Target, the tRNA threonylcarbamoyladenosine biosynthesis protein TsaE from an unclassified Nitrospirota bacterium: MSFSAACYIASRSEEETISCGRRLAGRLRGGELVSLTGDLGTGKTVFVRGLAAGLGIDPREVTSPSFSLVQRYAGRLTLIHVDLYRLGSADELREESIDDLRRPDTIVAVEWAERLGSSATADAIRVLIRDEGEDRRAIEIEWPDAPISAAIGSLC

Starting minibinder, 91 residues: GLSESERRAIRVAMRAKNLSSEAWLFTIQIVVVILLPDEAAVFTSQEIADLEELKNALKEKKENDPSLSESTKRRIDKQVEQLDKIIERAR

Computed backbone of the complex, before any changes:
């Protein structure tokens, strides 16, 4: 396992969670998979709205994709938003379906990414959001040991 | 022609018909998300036929599976509409 780095961000509001996602988006070059984990209601979709804002997409257009499971938004980079909440294990999803979404001009953001096998997320930027009461959240961002990791490291 | 990822997405959806309804509809959504924005795509006659087969299988699923919720039926209707747009553009 090569070196991986993590940073910790304390968020006190939805606005701060959006700002965190927006700043992360500013460091992305295309082709990245962003995996989001955390319990229901912790702000995974709010973080994705932040990603969208940083890509020039109106964050109010980004809602939980529980209806279609996968939604596409056109911005500076294409954002594909996947929500695996209603799907079963990774065996039912076929990892190649997620790989087919990855393109050099595209960011794939996956909510409930723990539903994928570990190999599918091996090179993902991993965002973990924990509820700390009231409007407080702990956001941990872990990235793979790769050239992009230095740029994402400046986020902290 | 289509990229390798586009062709693979169609093949996965064609093979996935026997999975759970949610898993199959997920693979259909991948096809739609990848192909609908690709307005420059050039399809073979077989690829068009495969997309038509997926569309017809979705219609049959909606008509023949009594366990589907109303929201799932609406999801299928939207996917059929989106596949129609892809097929119409491909002709």
């Amino acid at each position: 396992m090569s070196f991986s780095a993590a940073c910790y961000i304390a968020s006190r509001s939805e606005e701060e969670t959006i700002s965190c996602g927006r700043r992360l988006a500013g460091r992305l070059r295309g082709g990245e998979l962003v995996s989001l984990t955390g319990d229901l209601g912790t702000g995974k979709t709010v973080f994705v709205r932040g990603l969208a804002a940083g890509l020039g997409i109106d964050p109010r257009e980004v809602t939980s994709p529980s209806f279609s499971l996968v939604q596409r938004y056109a911005g500076r980079l294409t954002l594909i938003h996947v929500d695996l909440y209603r799907l079963g294990s990774a065996d039912e999803l076929r990892e190649e379906s997620i790989d087919d979404l990855r393109r050099p001009d595209t960011i794939v953001a996956v909510e409930w990414a723990e539903r994928l096998g570990s190999s599918a997320t091996a090179d993902a930027i991993r965002v973990l959001i924990r509820d700390e009461g009231e409007d407080r959240r702990a956001i941990e961002i872990e990235w793979p040991d790769a050239p992009i990791s230095a740029a994402i490291g400046s986020l902290c | 022609g289509l990229s390798e990822s586009e062709r693979r997405a169609i093949r996965v959806a064609m093979r996935a018909k026997n999975l759970s309804s949610e898993a199959w509809l997920f693979t259909i959504q991948i096809v739609v998300v990848i192909l609908l924005p690709d307005e420059a795509a050039v399809f073979t006659s077989q690829e068009i036929a495969d997309l038509e087969e997926l569309k017809n299988a979705l219609k049959e699923k909606k008509e023949n599976d009594p366990s589907l919720s109303e929201s799932t039926k609406r999801r299928i209707d939207k996917q059929v509409e989106q596949l129609d747009k892809i097929i119409e553009r491909a002709r």

The site on TsaE combined a nonpolar patch (Leu69, Val70, Ile80, Val82, Leu84, Leu87, Leu101) with a mostly polar stretch from Glu92 to Asp100 and a loop bearing Phe67 and Ser68. The binder laid helix 2 across the patch, with helix 1 facing the polar stretch and helix 4 beside Phe67. All structures and binding effects described here were computed, not measured.

## Mutant 1: Ser5 to Ala

Changing Ser5 to Ala in helix 1 left predicted binding essentially unchanged. Either side chain rested against the target's Asp100, so the serine hydroxyl seemed dispensable. The starting design remained the baseline.

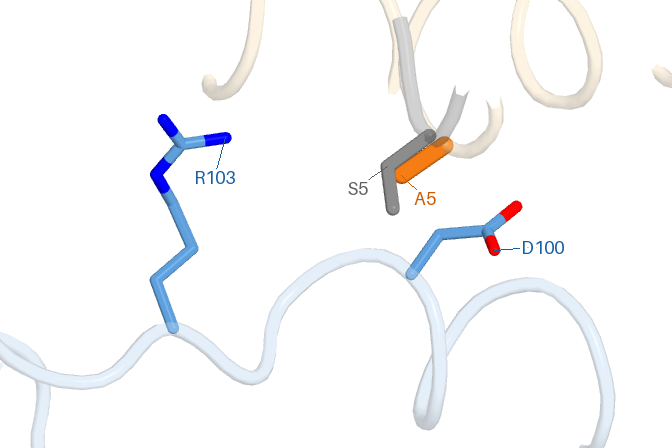
Ser5 to Ala near target Asp100 and Arg103, with the old side chain gray, the new one orange and target residues blue. Throughout, dashed lines are the polar contacts of just the one model drawn; the discussion ignores those that don't recur across predictions.

## Mutant 2: Phe26 to Leu, Ile30 to Glu

With Phe26 changed to Leu and Ile30 to Glu in helix 2, predicted affinity fell sharply. Phe26 had nestled among the target's Leu69, Val70, Val82, Leu84 and Leu87, and Ile30 against Val70, Ser97 and Leu101. The mutant could not be placed reliably, so its contacts were unknown. Shrinking one hydrophobic side chain and putting a charge beside nonpolar residues could each have been costly.

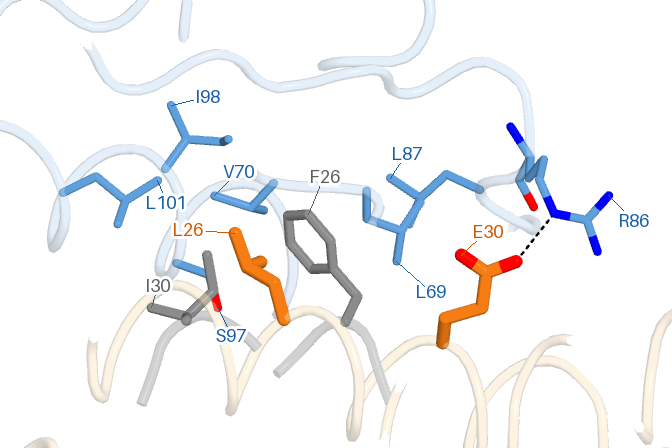
Phe26 to Leu and Ile30 to Glu, with target residues including Leu69, Val70, Leu87 and Leu101.

## Mutant 3: Thr27 to Tyr

Thr27 to Tyr, also in helix 2, ranked better and became the baseline. Threonine had only grazed the target's Ser97. Tyrosine lay against Arg94 and Ser97 and hydrogen-bonded to the backbone of Glu92 and Arg94. Nearby, the binder's Leu19 and Ser20 engaged Glu92. A long ring tipped with a hydroxyl apparently suited this stretch, reaching backbone groups that threonine could not.

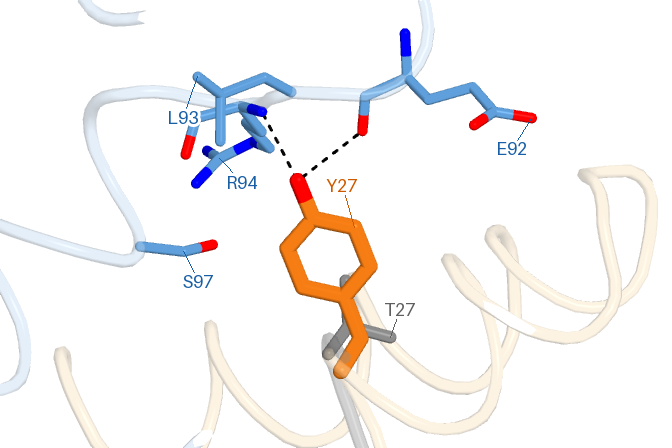
Thr27 to Tyr beside target Glu92, Leu93, Arg94 and Ser97.

## Mutant 4: Tyr27 to Gly

Replacing Tyr27 with Gly was predicted to be harmful. Position 27 no longer held any lasting contact, and the binder's Leu19 and Ser20 lost their grip on the target's Glu92. This suggested that the tyrosine also steadied its neighbors' interactions. Tyr27 was kept.

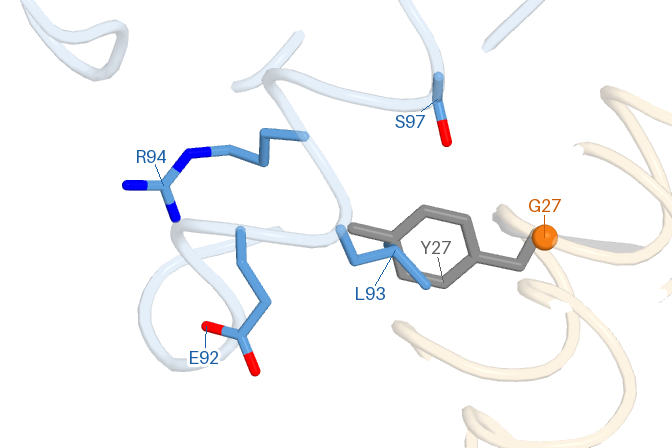
Tyr27 to Gly, shown with target Glu92, Leu93, Arg94 and Ser97.

## Mutant 5: Ala9 to His, Leu19 to His

Histidines in place of Ala9 and Leu19 reduced predicted binding, and neither was kept. In helix 1, His9 reached the target's Ser97 where alanine had made no stable contact. In the following loop, His19 gave up leucine's contact with Glu92 and merely brushed Asp91 and Leu93, while the binder's Ser20 lost its backbone hydrogen bond to Glu92. The loosened loop was a plausible cause, though neither change was tested alone.

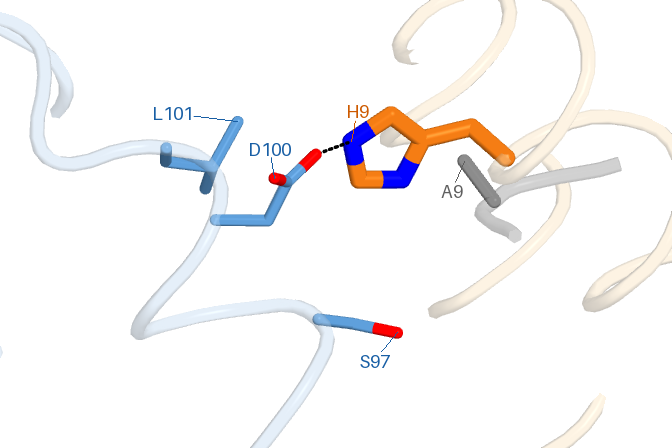
Ala9 to His near target Ser97, Asp100 and Leu101.

## Mutant 6: Arg8 to Leu

Arg8 to Leu in helix 1 ranked worse than the baseline. Arginine had formed a salt bridge with the target's Asp100, whereas leucine only skimmed Arg94. The binder's Ser5 and Ile34 also parted from Asp100. The charge pair probably helped hold this edge of the interface, so Arg8 stayed.

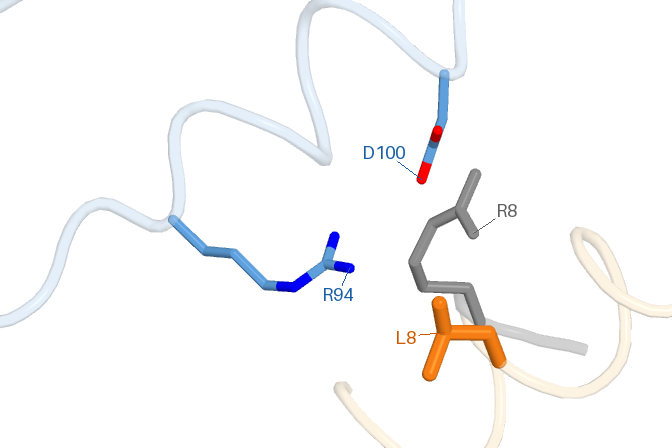
Arg8 to Leu with target Arg94 and Asp100.

## Mutant 7: Arg8 to Tyr, Phe26 to Ala

Changing Arg8 to Tyr together with Phe26 to Ala was expected to hurt severely, and the pair was dropped. Tyr8 leaned on the target's Glu96 in place of the salt bridge to Asp100. Ala26 retained Leu69 but could not reach Val70, Val82, Leu84 or Leu87. The drop exceeded that for Arg8 to Leu, hinting that the emptied hydrophobic pocket added to the damage.

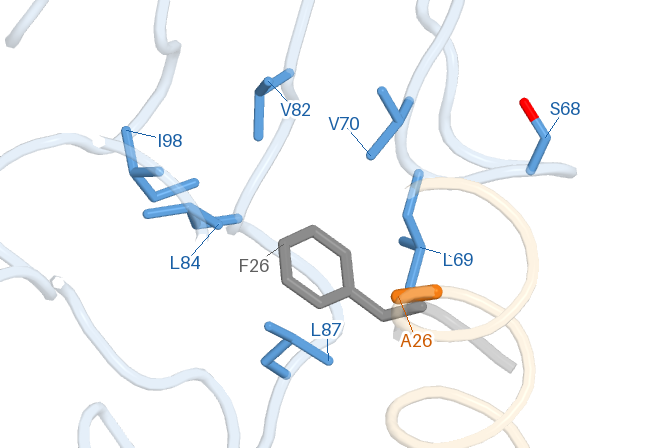
Phe26 to Ala among target residues including Leu69, Val70, Val82, Leu84 and Leu87.

## Mutant 8: Arg8 to Ile, Arg74 to Ile

Predicted affinity fell when Arg8 and Arg74 both became Ile, so the baseline stood. Ile8 made only glancing contact with the target's Arg94 and Asp100, and Ile74 in helix 4 lost arginine's contact with Phe67. The missing salt bridge fitted the earlier results at position 8, leaving the role of Arg74 unresolved.

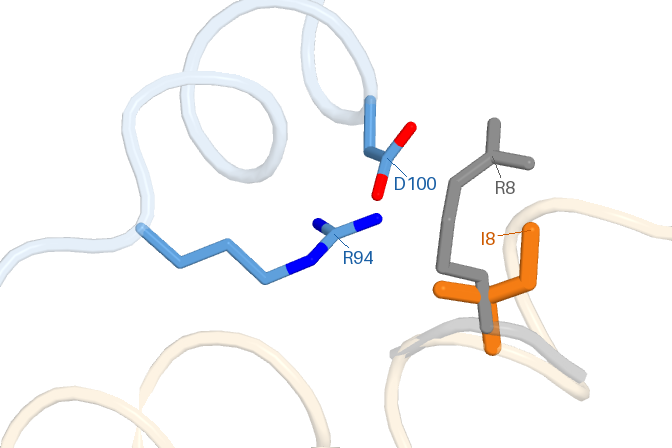
Arg8 to Ile beside target Arg94 and Asp100.

## Mutant 9: Ala9 to Gly

Ala9 to Gly was predicted to be harmless but offered no gain, and it was not adopted. Neither residue touched the target consistently. Elsewhere, the binder's Gln29 lost its hydrogen bond to the backbone of the target's Val70, without evident cost.

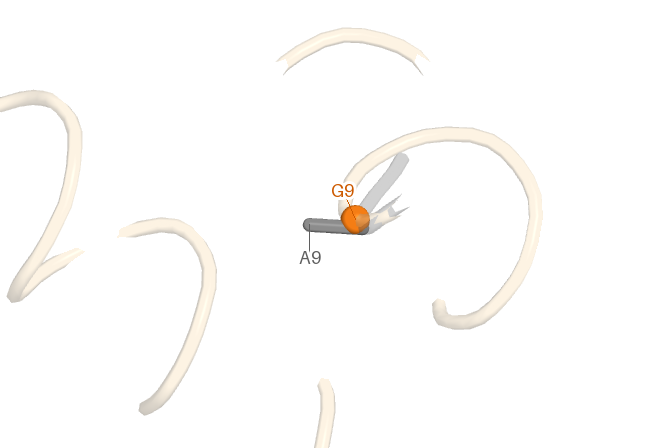
Ala9 to Gly, with no target residue close enough to be drawn.

## Mutant 10: Ala9 to Leu

With Ala9 changed to Leu, predicted binding was about the same. Leucine reached the target's Ser97 and Asp100, and the binder's Glu6 formed a salt bridge with Arg103. Losses along helix 2, including the hydrogen bond from Gln29 to the target's Val70, may have offset these additions. Ala9 remained.

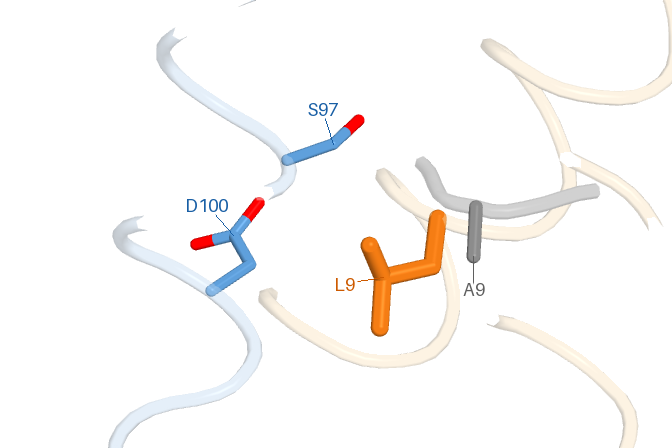
Ala9 to Leu next to target Ser97 and Asp100.

## Mutant 11: Leu19 to Phe, Tyr27 to Phe

Phenylalanines replacing Leu19 and Tyr27 ranked worse and were not carried forward. Phe19 still met the target's Glu92, as leucine had. Phe27, lacking a hydroxyl, lost the hydrogen bonds to the backbone of Glu92 and Arg94 and settled against Leu93 and Glu96 instead. This pointed to a need for more than a ring at position 27, although Phe19 may have contributed.

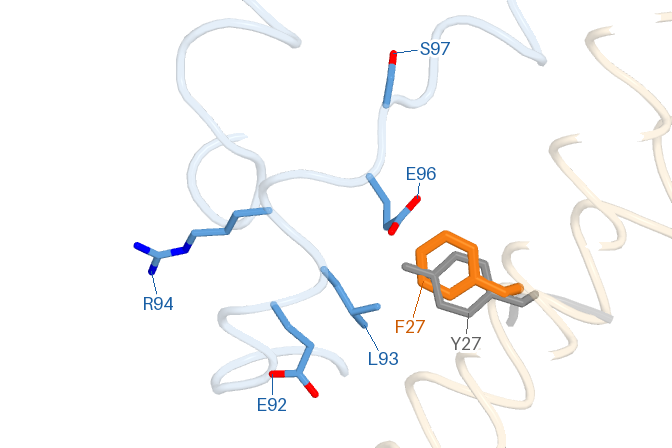
Tyr27 to Phe with target Glu92, Leu93, Arg94, Glu96 and Ser97.

## Mutant 12: Ser5 to Arg, Ser20 to Met

The combination of Ser5 to Arg and Ser20 to Met reduced predicted binding and was set aside. Arg5 hydrogen-bonded to the backbone of the target's Asp100 but brought its positive charge close to Arg103. Met20 lost the hydrogen bonds that serine's side chain and backbone had made to Glu92. Repulsion, the released loop or both could have been responsible.

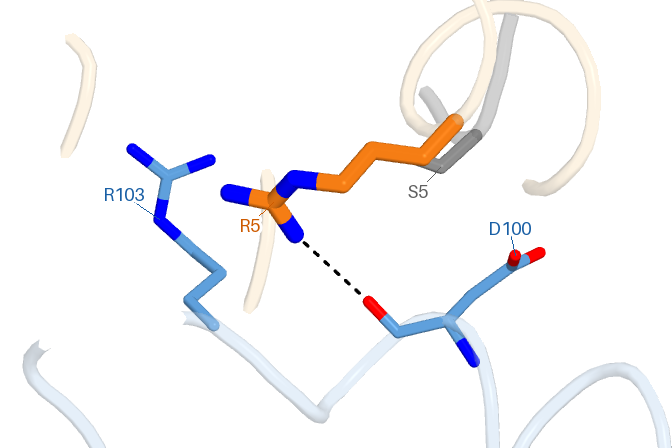
Ser5 to Arg near target Asp100 and Arg103.

## Mutant 13: Ser5 to Val, Arg75 to Glu

Predicted affinity rose with Ser5 changed to Val and Arg75 to Glu, and this mutant became the baseline. Val5 sat against the target's Asp100, much as serine had. In helix 4, Glu75 stayed against Phe67 but traded arginine's hydrogen bond to that residue's backbone for one to Ser68. The binder's Lys78 also bonded to Ser68, and Gln29 to the backbone of Leu69. This polar network was a likely source of the gain, but the changes were not separated.

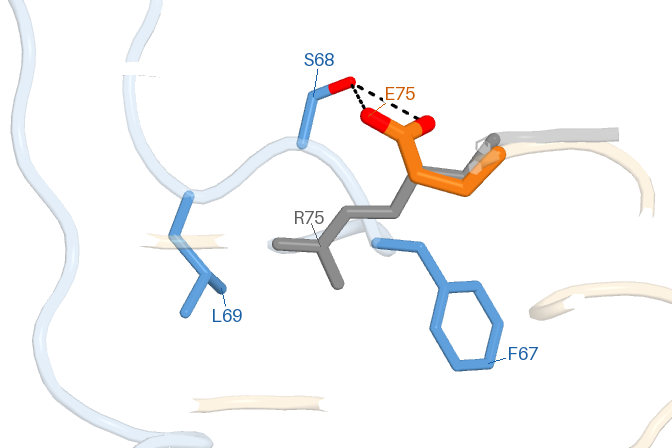
Arg75 to Glu beside target Phe67, Ser68 and Leu69.

## Mutant 14: Leu54 to Ile

Leu54 to Ile ranked about level with the baseline and was not retained. This helix 3 position made no persistent contact with the target in either form, so a similar hydrophobic side chain presumably had little to alter.

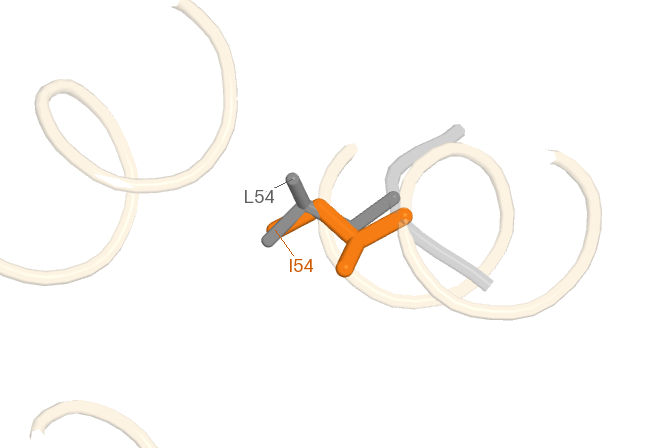
Leu54 to Ile, with no target residue near enough to be shown.

## Mutant 15: Ser71 to Glu, Thr72 to Ala

Changing Ser71 to Glu and Thr72 to Ala in helix 4 left predicted binding much as it was, and the baseline held. Glu71 kept serine's contact with the target's Phe67 and added a salt bridge to Arg86, while Ala72 met Phe67 more fully than threonine had. However, the hydrogen bonds from Lys78 to the target's Ser68 and from Gln29 to its Leu69 disappeared, perhaps cancelling the gains.

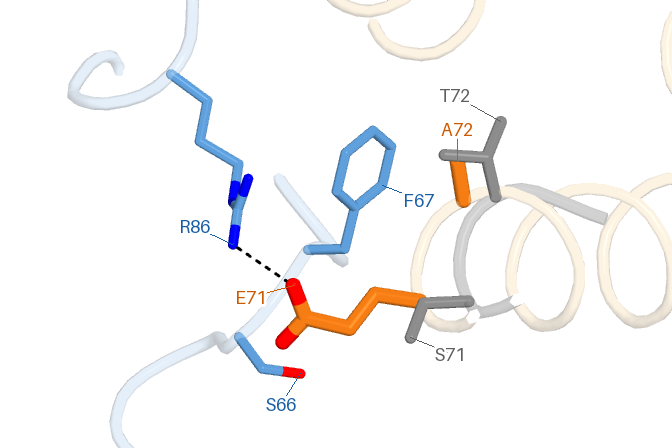
Ser71 to Glu and Thr72 to Ala with target Ser66, Phe67 and Arg86.

## The final design

Mutant 13 was the best overall. Carrying Ser5 to Val, Thr27 to Tyr and Arg75 to Glu, it ranked far better than the start and had a confidently modelled interface.

Final sequence: GLSEVERRAIRVAMRAKNLSSEAWLFYIQIVVVILLPDEAAVFTSQEIADLEELKNALKEKKENDPSLSESTKREIDKQVEQLDKIIERAR

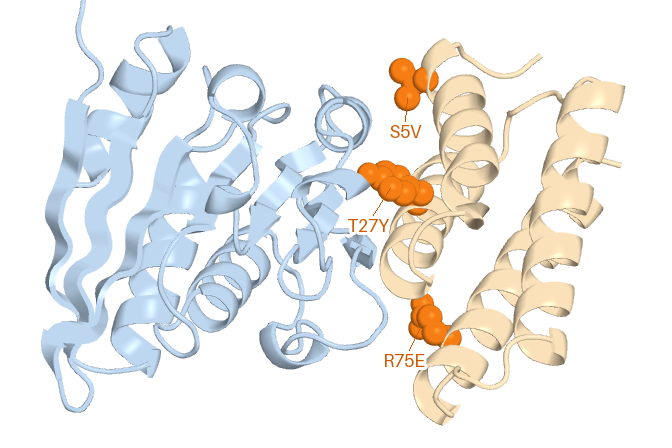
The final complex, with the target pale blue, the binder pale orange and the side chains that differ from the start as orange spheres.

Against TsaE, the predictions favored a hydrophobic face on helix 2, with Phe26 filling the pocket formed by the target's Leu69, Val70, Val82, Leu84 and Leu87, and Ile30 covering Val70 and Leu101. The largest losses came in double mutants that shrank Phe26.

Around that core, they favored well-placed polar groups: a hydroxyl-bearing ring at position 27 for the backbone of the target's Glu92 and Arg94, and a positive side chain at position 8 for Asp100. With less certainty, they favored Leu19 and a small hydrogen-bonding residue at position 20 against Glu92, and Glu75 facing Ser68, paired with Val5. Positions 9 and 54 tolerated the single changes tried, and extra peripheral contacts did not guarantee a gain.

The changes to avoid were an uncharged residue at position 8, loss of the tyrosine at 27 and, on evidence from double mutants only, a smaller residue at 26, a charge at 30 or a positive side chain near the target's Arg103.